The target is a DUF3969 family protein from Erysipelotrichia.

Target sequence: MVIPKQFEGLQDLEAMLLTSILGTFVALSEDLISFRQAESYWLSDLTADLFEEMNLSEEIVNILHEGIRLKELIEFGNIYYDAIDKLIHDCKSLIANYYTEYQQEEESTFSSLLN

Starting nanobody, numbered sequentially along the chain: QVQLQESGGGLVQAGGSLRLSCAASGRNVIILVVGWFRKAPGKEREFVAAIFVYDSTLYYADSVKGRFAFSRDNAKNTVYLQMNSLKPEDTAVYYCVAKVRDLDSDSYDESYIYWGQGTQVTVSS

Backbone model:
Amino acid sequence: MVIPKQFEGLQDLEAMLLTSILGTFVALSEDLISFRQAESYWLSDLTADLFEEMNLSEEIVNILHEGIRLKELIEFGNIYYDAIDKLIHDCKSLIANYYTEYQQEEESTFSSLLN
Amino acid sequence: QVQLQESGGGLVQAGGSLRLSCAASGRNVIILVVGWFRKAPGKEREFVAAIFVYDSTLYYADSVKGRFAFSRDNAKNTVYLQMNSLKPEDTAVYYCVAKVRDLDSDSYDESYIYWGQGTQVTVSS
Repeated sequence: MVIPKQFEGLQDLEAMLLTSILGTFVALSEDLISFRQAESYWLSDLTADLFEEMNLSEEIVNILHEGIRLKELIEFGNIYYDAIDKLIHDCKSLIANYYTEYQQEEESTFSSLLN
Repeated sequence: QVQLQESGGGLVQAGGSLRLSCAASGRNVIILVVGWFRKAPGKEREFVAAIFVYDSTLYYADSVKGRFAFSRDNAKNTVYLQMNSLKPEDTAVYYCVAKVRDLDSDSYDESYIYWGQGTQVTVSS
């Protein structure tokens, strides 16, 4: 598989993976997929082991572990959906941080050139 | 196999407090989630509170937040539900519930739900 140029670094790969995992959480929250389907996509111990071997950040690995544990909450009413919503928020926050840091670096570099 | 034994129910006046206990017993099991549900006459069974045992994350229904507090004693394999500022609408049979993984099972990733017998809580006005 050819990896797009914008995913040459580990941080770009993490952003892509977070976006895909976010999609899985949204699909779970909307009852579009079963938890077993989410396991086949991302929410498995095999995926967590792979992410640790790839030295991905603790934040994405922790989100994945929390996602895997969601299955334990299915029978406990609305807290399953509340936990999914929290993970959706966490994914969005991490994705936004990548773009905020990138914009700050660009603005800092641009400002230095003007001075 | 897992057995759950509840205690601590009873009659209390509005504004009062009760503490429910749930003792879990069983061999070769990992307890994943422990919680409380309640059933009032004419109503569906309602989630009250739960703890995810691995990281101690606590969950509460909106109707009990700030009034009920969940705790546990790992040495006694017991969880507690401290119920404060009780209201007549808290009147129900309270059930302890546990989700467990059986270490002796051939299906090591499967889990099972066990329910206690229930303890009556009655809050008079």

All structures and effects described here are predictions from a structural model and have not been verified by measurement.

The first variant is A50D+K99Y+I113K. In the starting binder, A50 grazes target I79 and I113 rests on target E75 and F76, while K99 forms salt bridges with target E72 and E75, lies against F76 and hydrogen-bonds to the K71 backbone. Following these substitutions, predicted binding is reduced. No reliable pose emerges. Losing the lysine's charge pairing is a plausible cause, although the three effects cannot be separated.

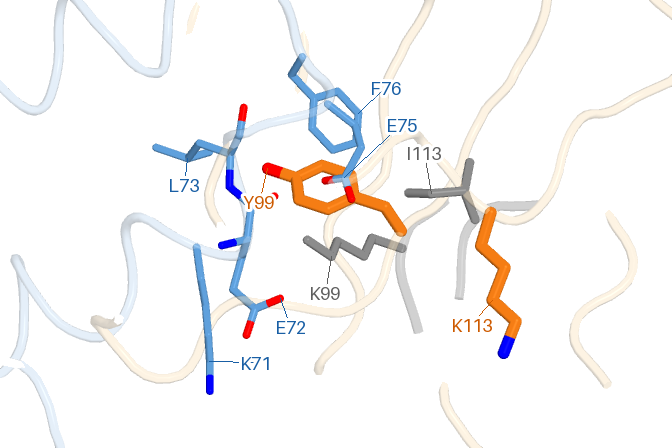
K99Y and I113K laid onto the parent pose near target K71, E72, E75 and F76, with old side chains gray, new ones orange and target residues blue. Each close-up shows one of several predicted models, with close polar atoms joined by dashes; the text follows the consensus of the predictions, so the two can differ.

D106A removes a CDR3 carboxylate that has no stable target contact. In the computational screen, it leaves binding about the same, and the parent sequence is retained. The variant cannot be placed with confidence, but the result suggests that this aspartate contributes little.

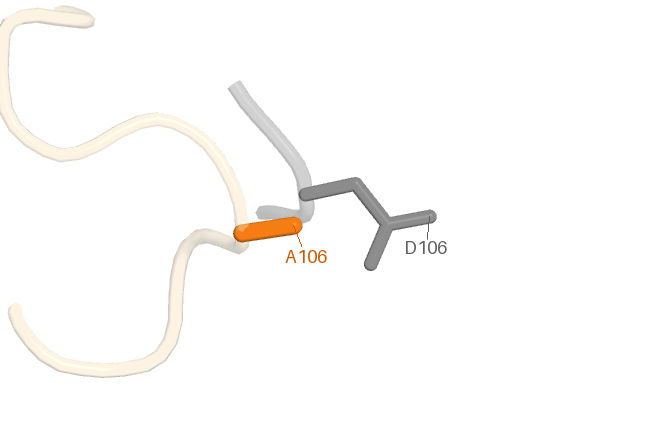
D106A, with no target residue close enough to be drawn.

K99E reverses the charge of the CDR3 lysine that bridges target E72 and E75. This variant is predicted to bind less well. Its pose is unresolved, but a carboxylate beside two target glutamates would probably turn attraction into repulsion.

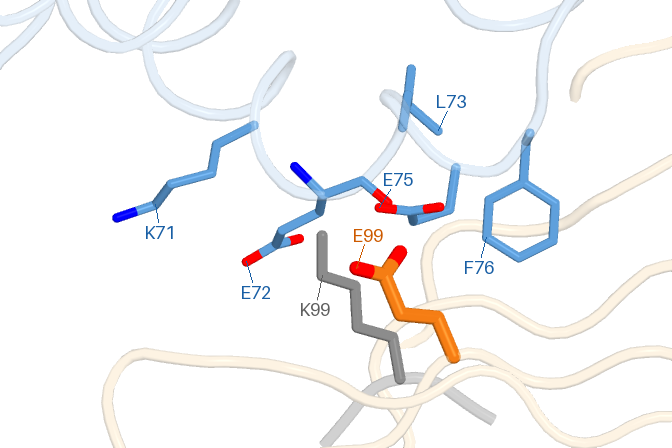
K99E beside target K71, E72, E75 and F76.

L32E+V33L+F52L alters three binder residues around target E72: L32 brushes it, V33 contacts it along with F76, and F52 contacts it along with R69. Introduced into the parent sequence, the set produces a loss in modelled binding. No dependable geometry results. An added acid near E72 and reshaped hydrophobic packing could each contribute.

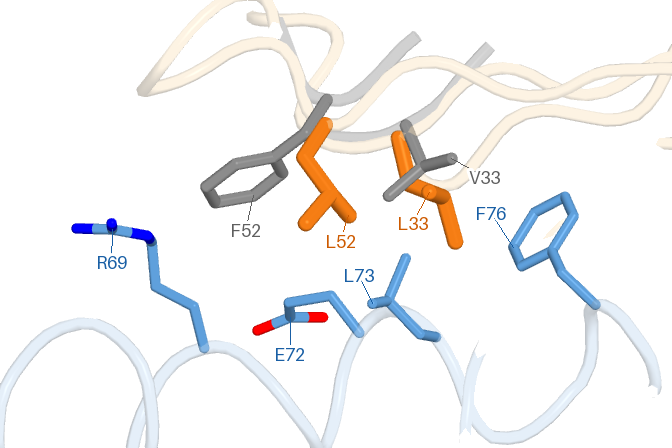
F52L and V33L laid onto the parent pose, with target R69, E72, L73 and F76.

L32R+Y59G+D109R replaces the CDR2 tyrosine lying against target L73 and I79, together with L32 and D109, which lightly touch target E72 and K71, respectively. Following these changes, computed binding is weaker. The new contacts are uncertain, but glycine has no side chain to cover the hydrophobic patch, and the arginines may also interfere.

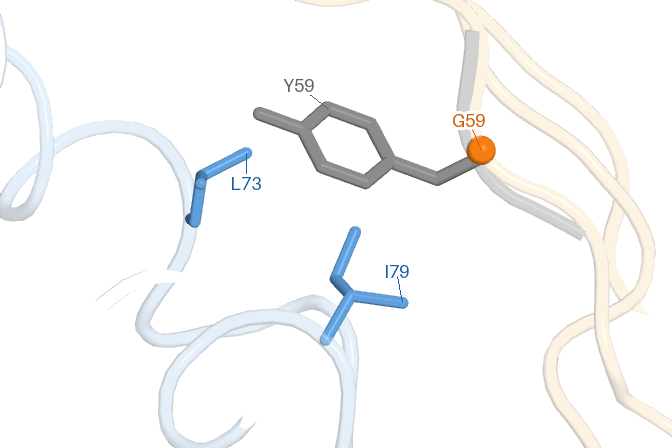
Y59G laid onto the parent pose, with target L73 and I79.

In V29I+D109T+I113T, the original V29 has no persistent contact, D109 skims target K71, and I113 rests on target E75 and F76. The screen predicts much stronger binding, and this variant becomes the parent sequence. T113 hydrogen-bonds to target E75, whereas I29 and T109 make no lasting contact. Elsewhere, binder A50 and F52 gain packing against target F76 and L73, respectively, and binder S111 gains a hydrogen bond to target E72. Binder V33 loses its contact with E72, and K99 its bond to the target K71 backbone. A hydroxyl plausibly suits the acidic E75 better than isoleucine does, but no single substitution can be credited.

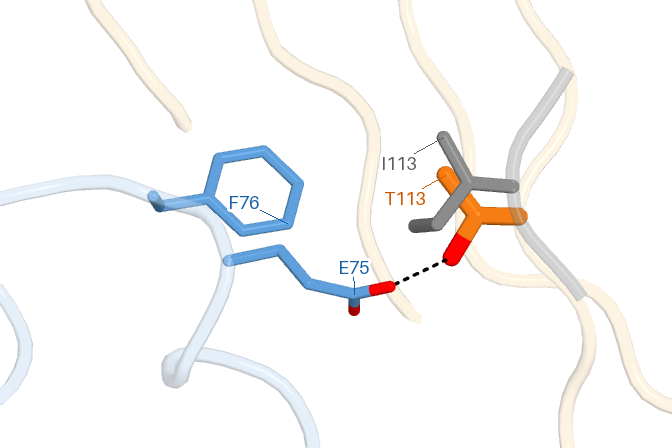
I113T beside target E75 and F76.

Y54S shortens a CDR2 residue with no consistent target contact. The variant is expected to bind better and is carried forward. S54 hydrogen-bonds to target R69, suggesting that the small polar residue can meet the arginine in a way the long tyrosine cannot.

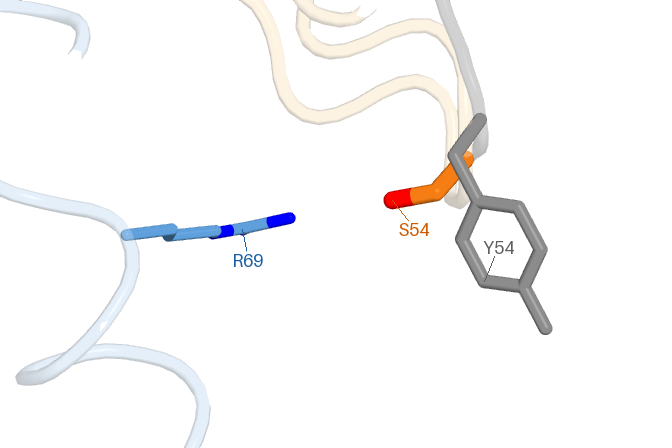
Y54S beside target R69.

F52E replaces the CDR2 ring that lies across target R69, E72 and L73. Introduced into the parent sequence, it produces a large loss in predicted binding. No convincing pose is found. Although glutamate could in principle pair with R69, it probably sacrifices nonpolar packing on this helix and repels E72.

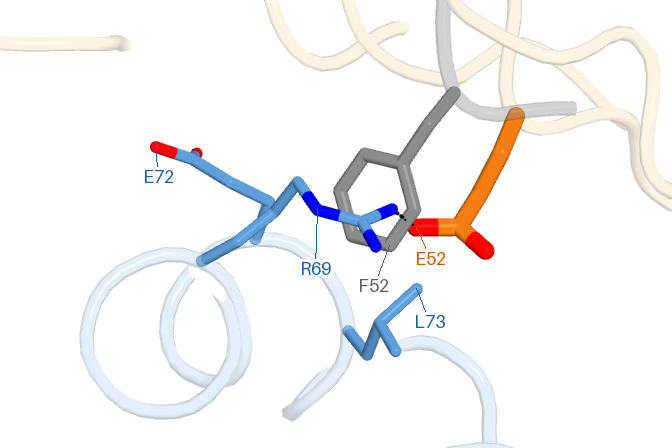
F52E with target R69, E72 and L73.

V33I enlarges a CDR1 side chain that sits against target F76. Following this substitution, modelled binding is reduced. I33 keeps that contact and also reaches target E72, so the contacts alone do not explain the loss. The site may have little room for extra bulk.

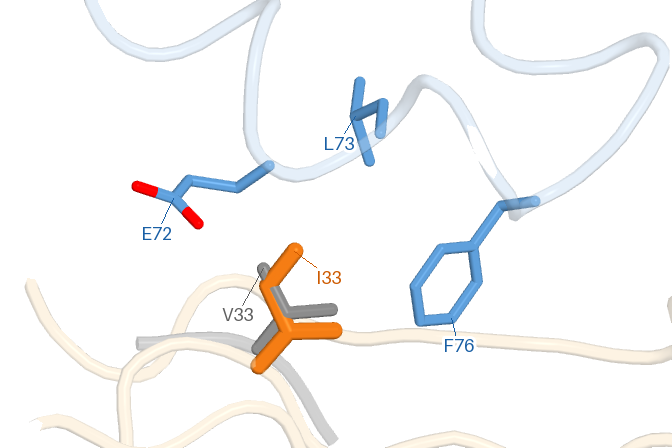
V33I with target E72, L73 and F76.

F52W puts a larger aromatic in place of the phenylalanine covering target R69, E72 and L73. In the screen, it is predicted to weaken binding. W52 touches the same residues, but binder T57 loses a hydrogen bond to target R69, and binder Y59 loses contact with target A83. The indole probably disturbs the fit of its CDR2 neighbours.

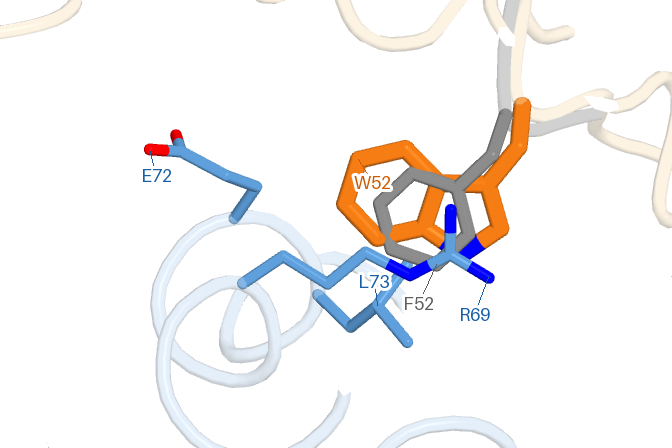
F52W with target R69, E72 and L73.

L32V+V33T+S111W changes L32, which now rests on target E72, V33, which contacts target F76, and S111, which hydrogen-bonds to E72. This variant is predicted to bind far worse. Its placement is unreliable. Exchanging the serine hydroxyl for a bulky ring and adding polarity beside F76 are both possible causes.

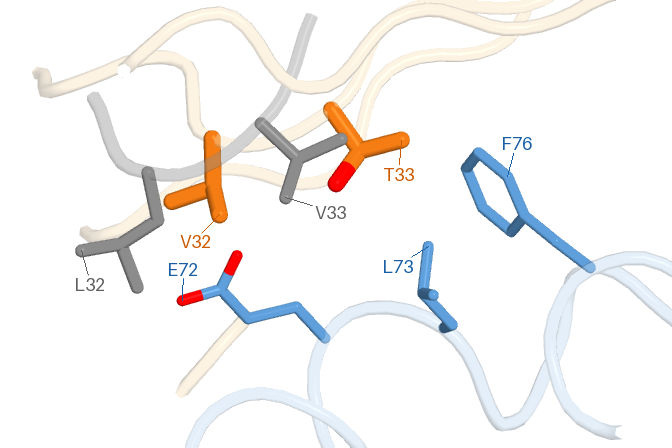
V33T and L32V with target E72, L73 and F76.

In G35S+Y59F+K99Y, the original G35 just reaches target F76, Y59 covers target L73, I79 and A83, and K99 pairs with target E72 and E75 while lying against F76. Introduced into the parent sequence, these substitutions produce a large computed loss in binding. The complex is poorly defined. Removal of the salt bridges is a likely contributor, consistent with both earlier variants that replace K99.

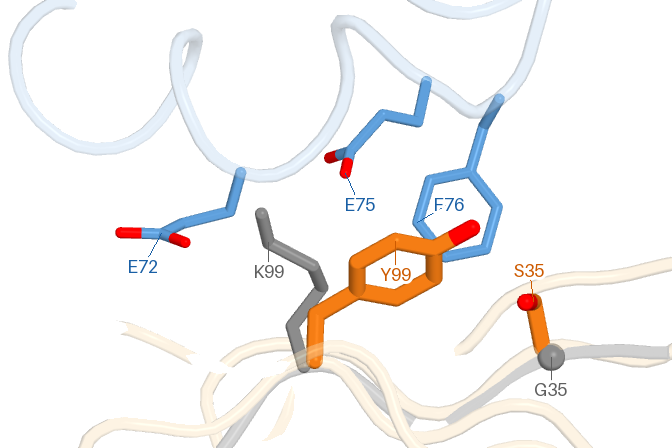
K99Y and G35S laid onto the parent pose, with target E72, E75 and F76.

F52Y+D55E+Y59I alters three CDR2 residues: F52 on target R69, E72 and L73, D55 in a salt bridge with R69, and Y59 on target L73, I79 and A83. Following these substitutions, predicted binding is sharply reduced. No trustworthy pose is obtained. Because charge is conserved, the result suggests that this loop depends on side-chain length and shape, without showing which position matters most.

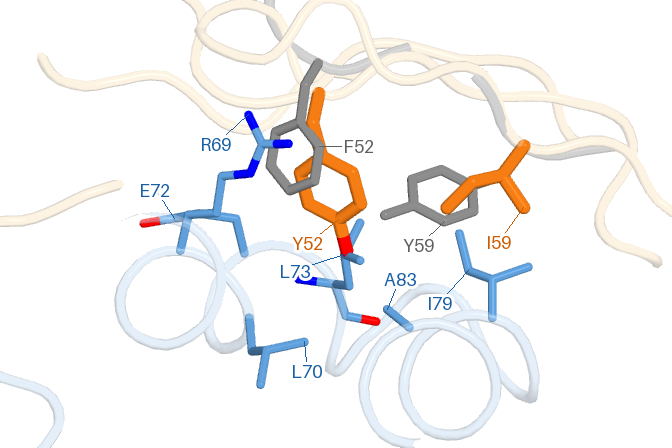
F52Y and Y59I laid onto the parent pose near target R69, E72, L73, I79 and A83.

E110D shortens an acidic CDR3 residue that has no sustained target contact. The screen predicts essentially unchanged binding, and the substitution is not retained. D110 likewise makes no stable contact. Binder K99 loses its salt bridge to target E72, which may be tolerated because its pairing with target E75 remains.

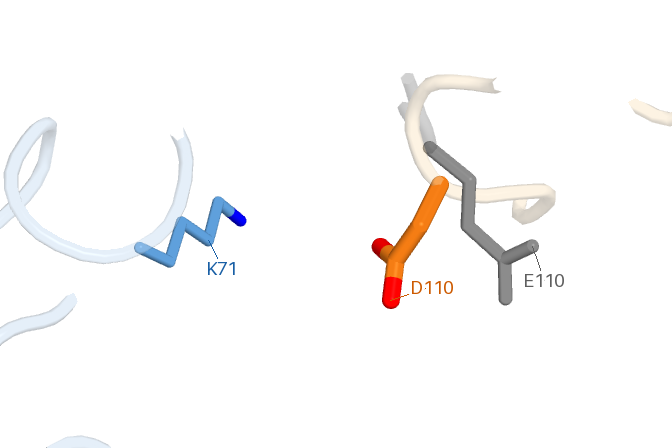
E110D with target K71.

L32K+A50F+Y59F replaces L32 on target E72, A50 on target F76, and Y59 on target L73, I79 and A83. This variant is expected to bind much less well. Its contacts cannot be assigned reliably. A phenyl ring at position 50 may crowd F76, although the new lysine or the missing tyrosine hydroxyl could also matter.

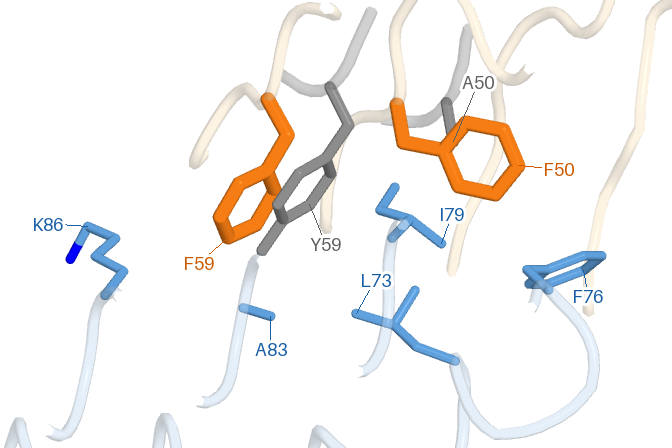
Y59F and A50F near target L73, F76, I79 and A83.

L58T places a smaller, polar residue at a CDR2 position with no regular target contact. Introduced into the parent sequence, it produces a gain in predicted binding and is kept. T58 makes no stable contact either, while binder T113 gains packing against target E75. Any benefit is presumably indirect, and the contacts do not establish its origin.

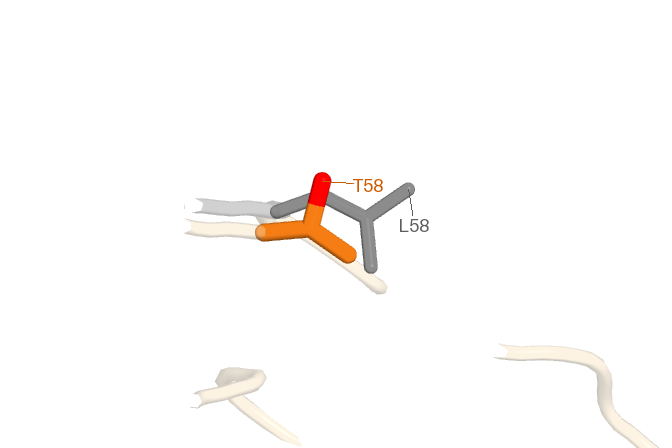
L58T, with no target residue near enough to be shown.

The best design is V29I+Y54S+L58T+D109T+I113T. It is predicted to bind far better than the starting nanobody, with a moderately confident interface.

Final sequence: QVQLQESGGGLVQAGGSLRLSCAASGRNIIILVVGWFRKAPGKEREFVAAIFVSDSTTYYADSVKGRFAFSRDNAKNTVYLQMNSLKPEDTAVYYCVAKVRDLDSDSYTESYTYWGQGTQVTVSS

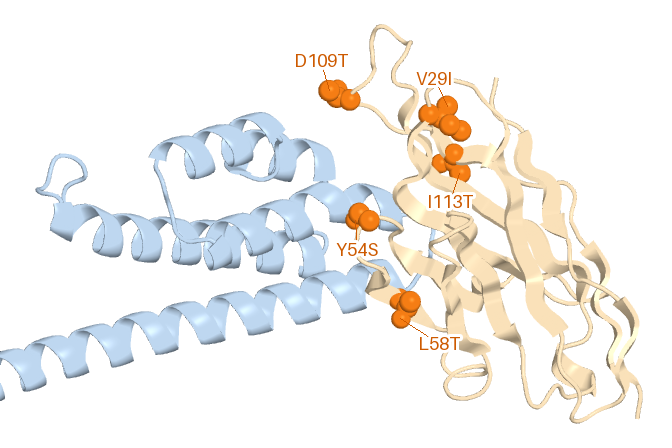
The final complex, with the target pale blue, the binder pale orange and side chains that differ from the start as orange spheres.

Overall, the predictions favor a binder that surrounds the target's loop residue F76 with closely fitting side chains, here V33, F37, F47, A50, V97 and the aliphatic part of K99. Binder F52 and Y59 extend this packing onto the neighbouring helices, with F52 on target R69, E72 and L73, and Y59 on target L73, I79 and A83. Valine is preferred to isoleucine at 33, and phenylalanine to tryptophan or glutamate at 52. Support for tyrosine at 59 and alanine at 50 comes only from combined substitutions.

Around this core, the model favors complementary charges and small hydroxyl side chains. Binder K99, S111 and T113 meet the acidic target pair E72 and E75, with L32 also resting on E72, while binder D55 and T57 engage target R69. Serine at 54 and threonine at 58 are also favored, although neither holds a steady contact in the final complex. The predictions argue against acidic residues at 52 or 99, extra bulk at 33 or 52, and changing several established packing residues at once.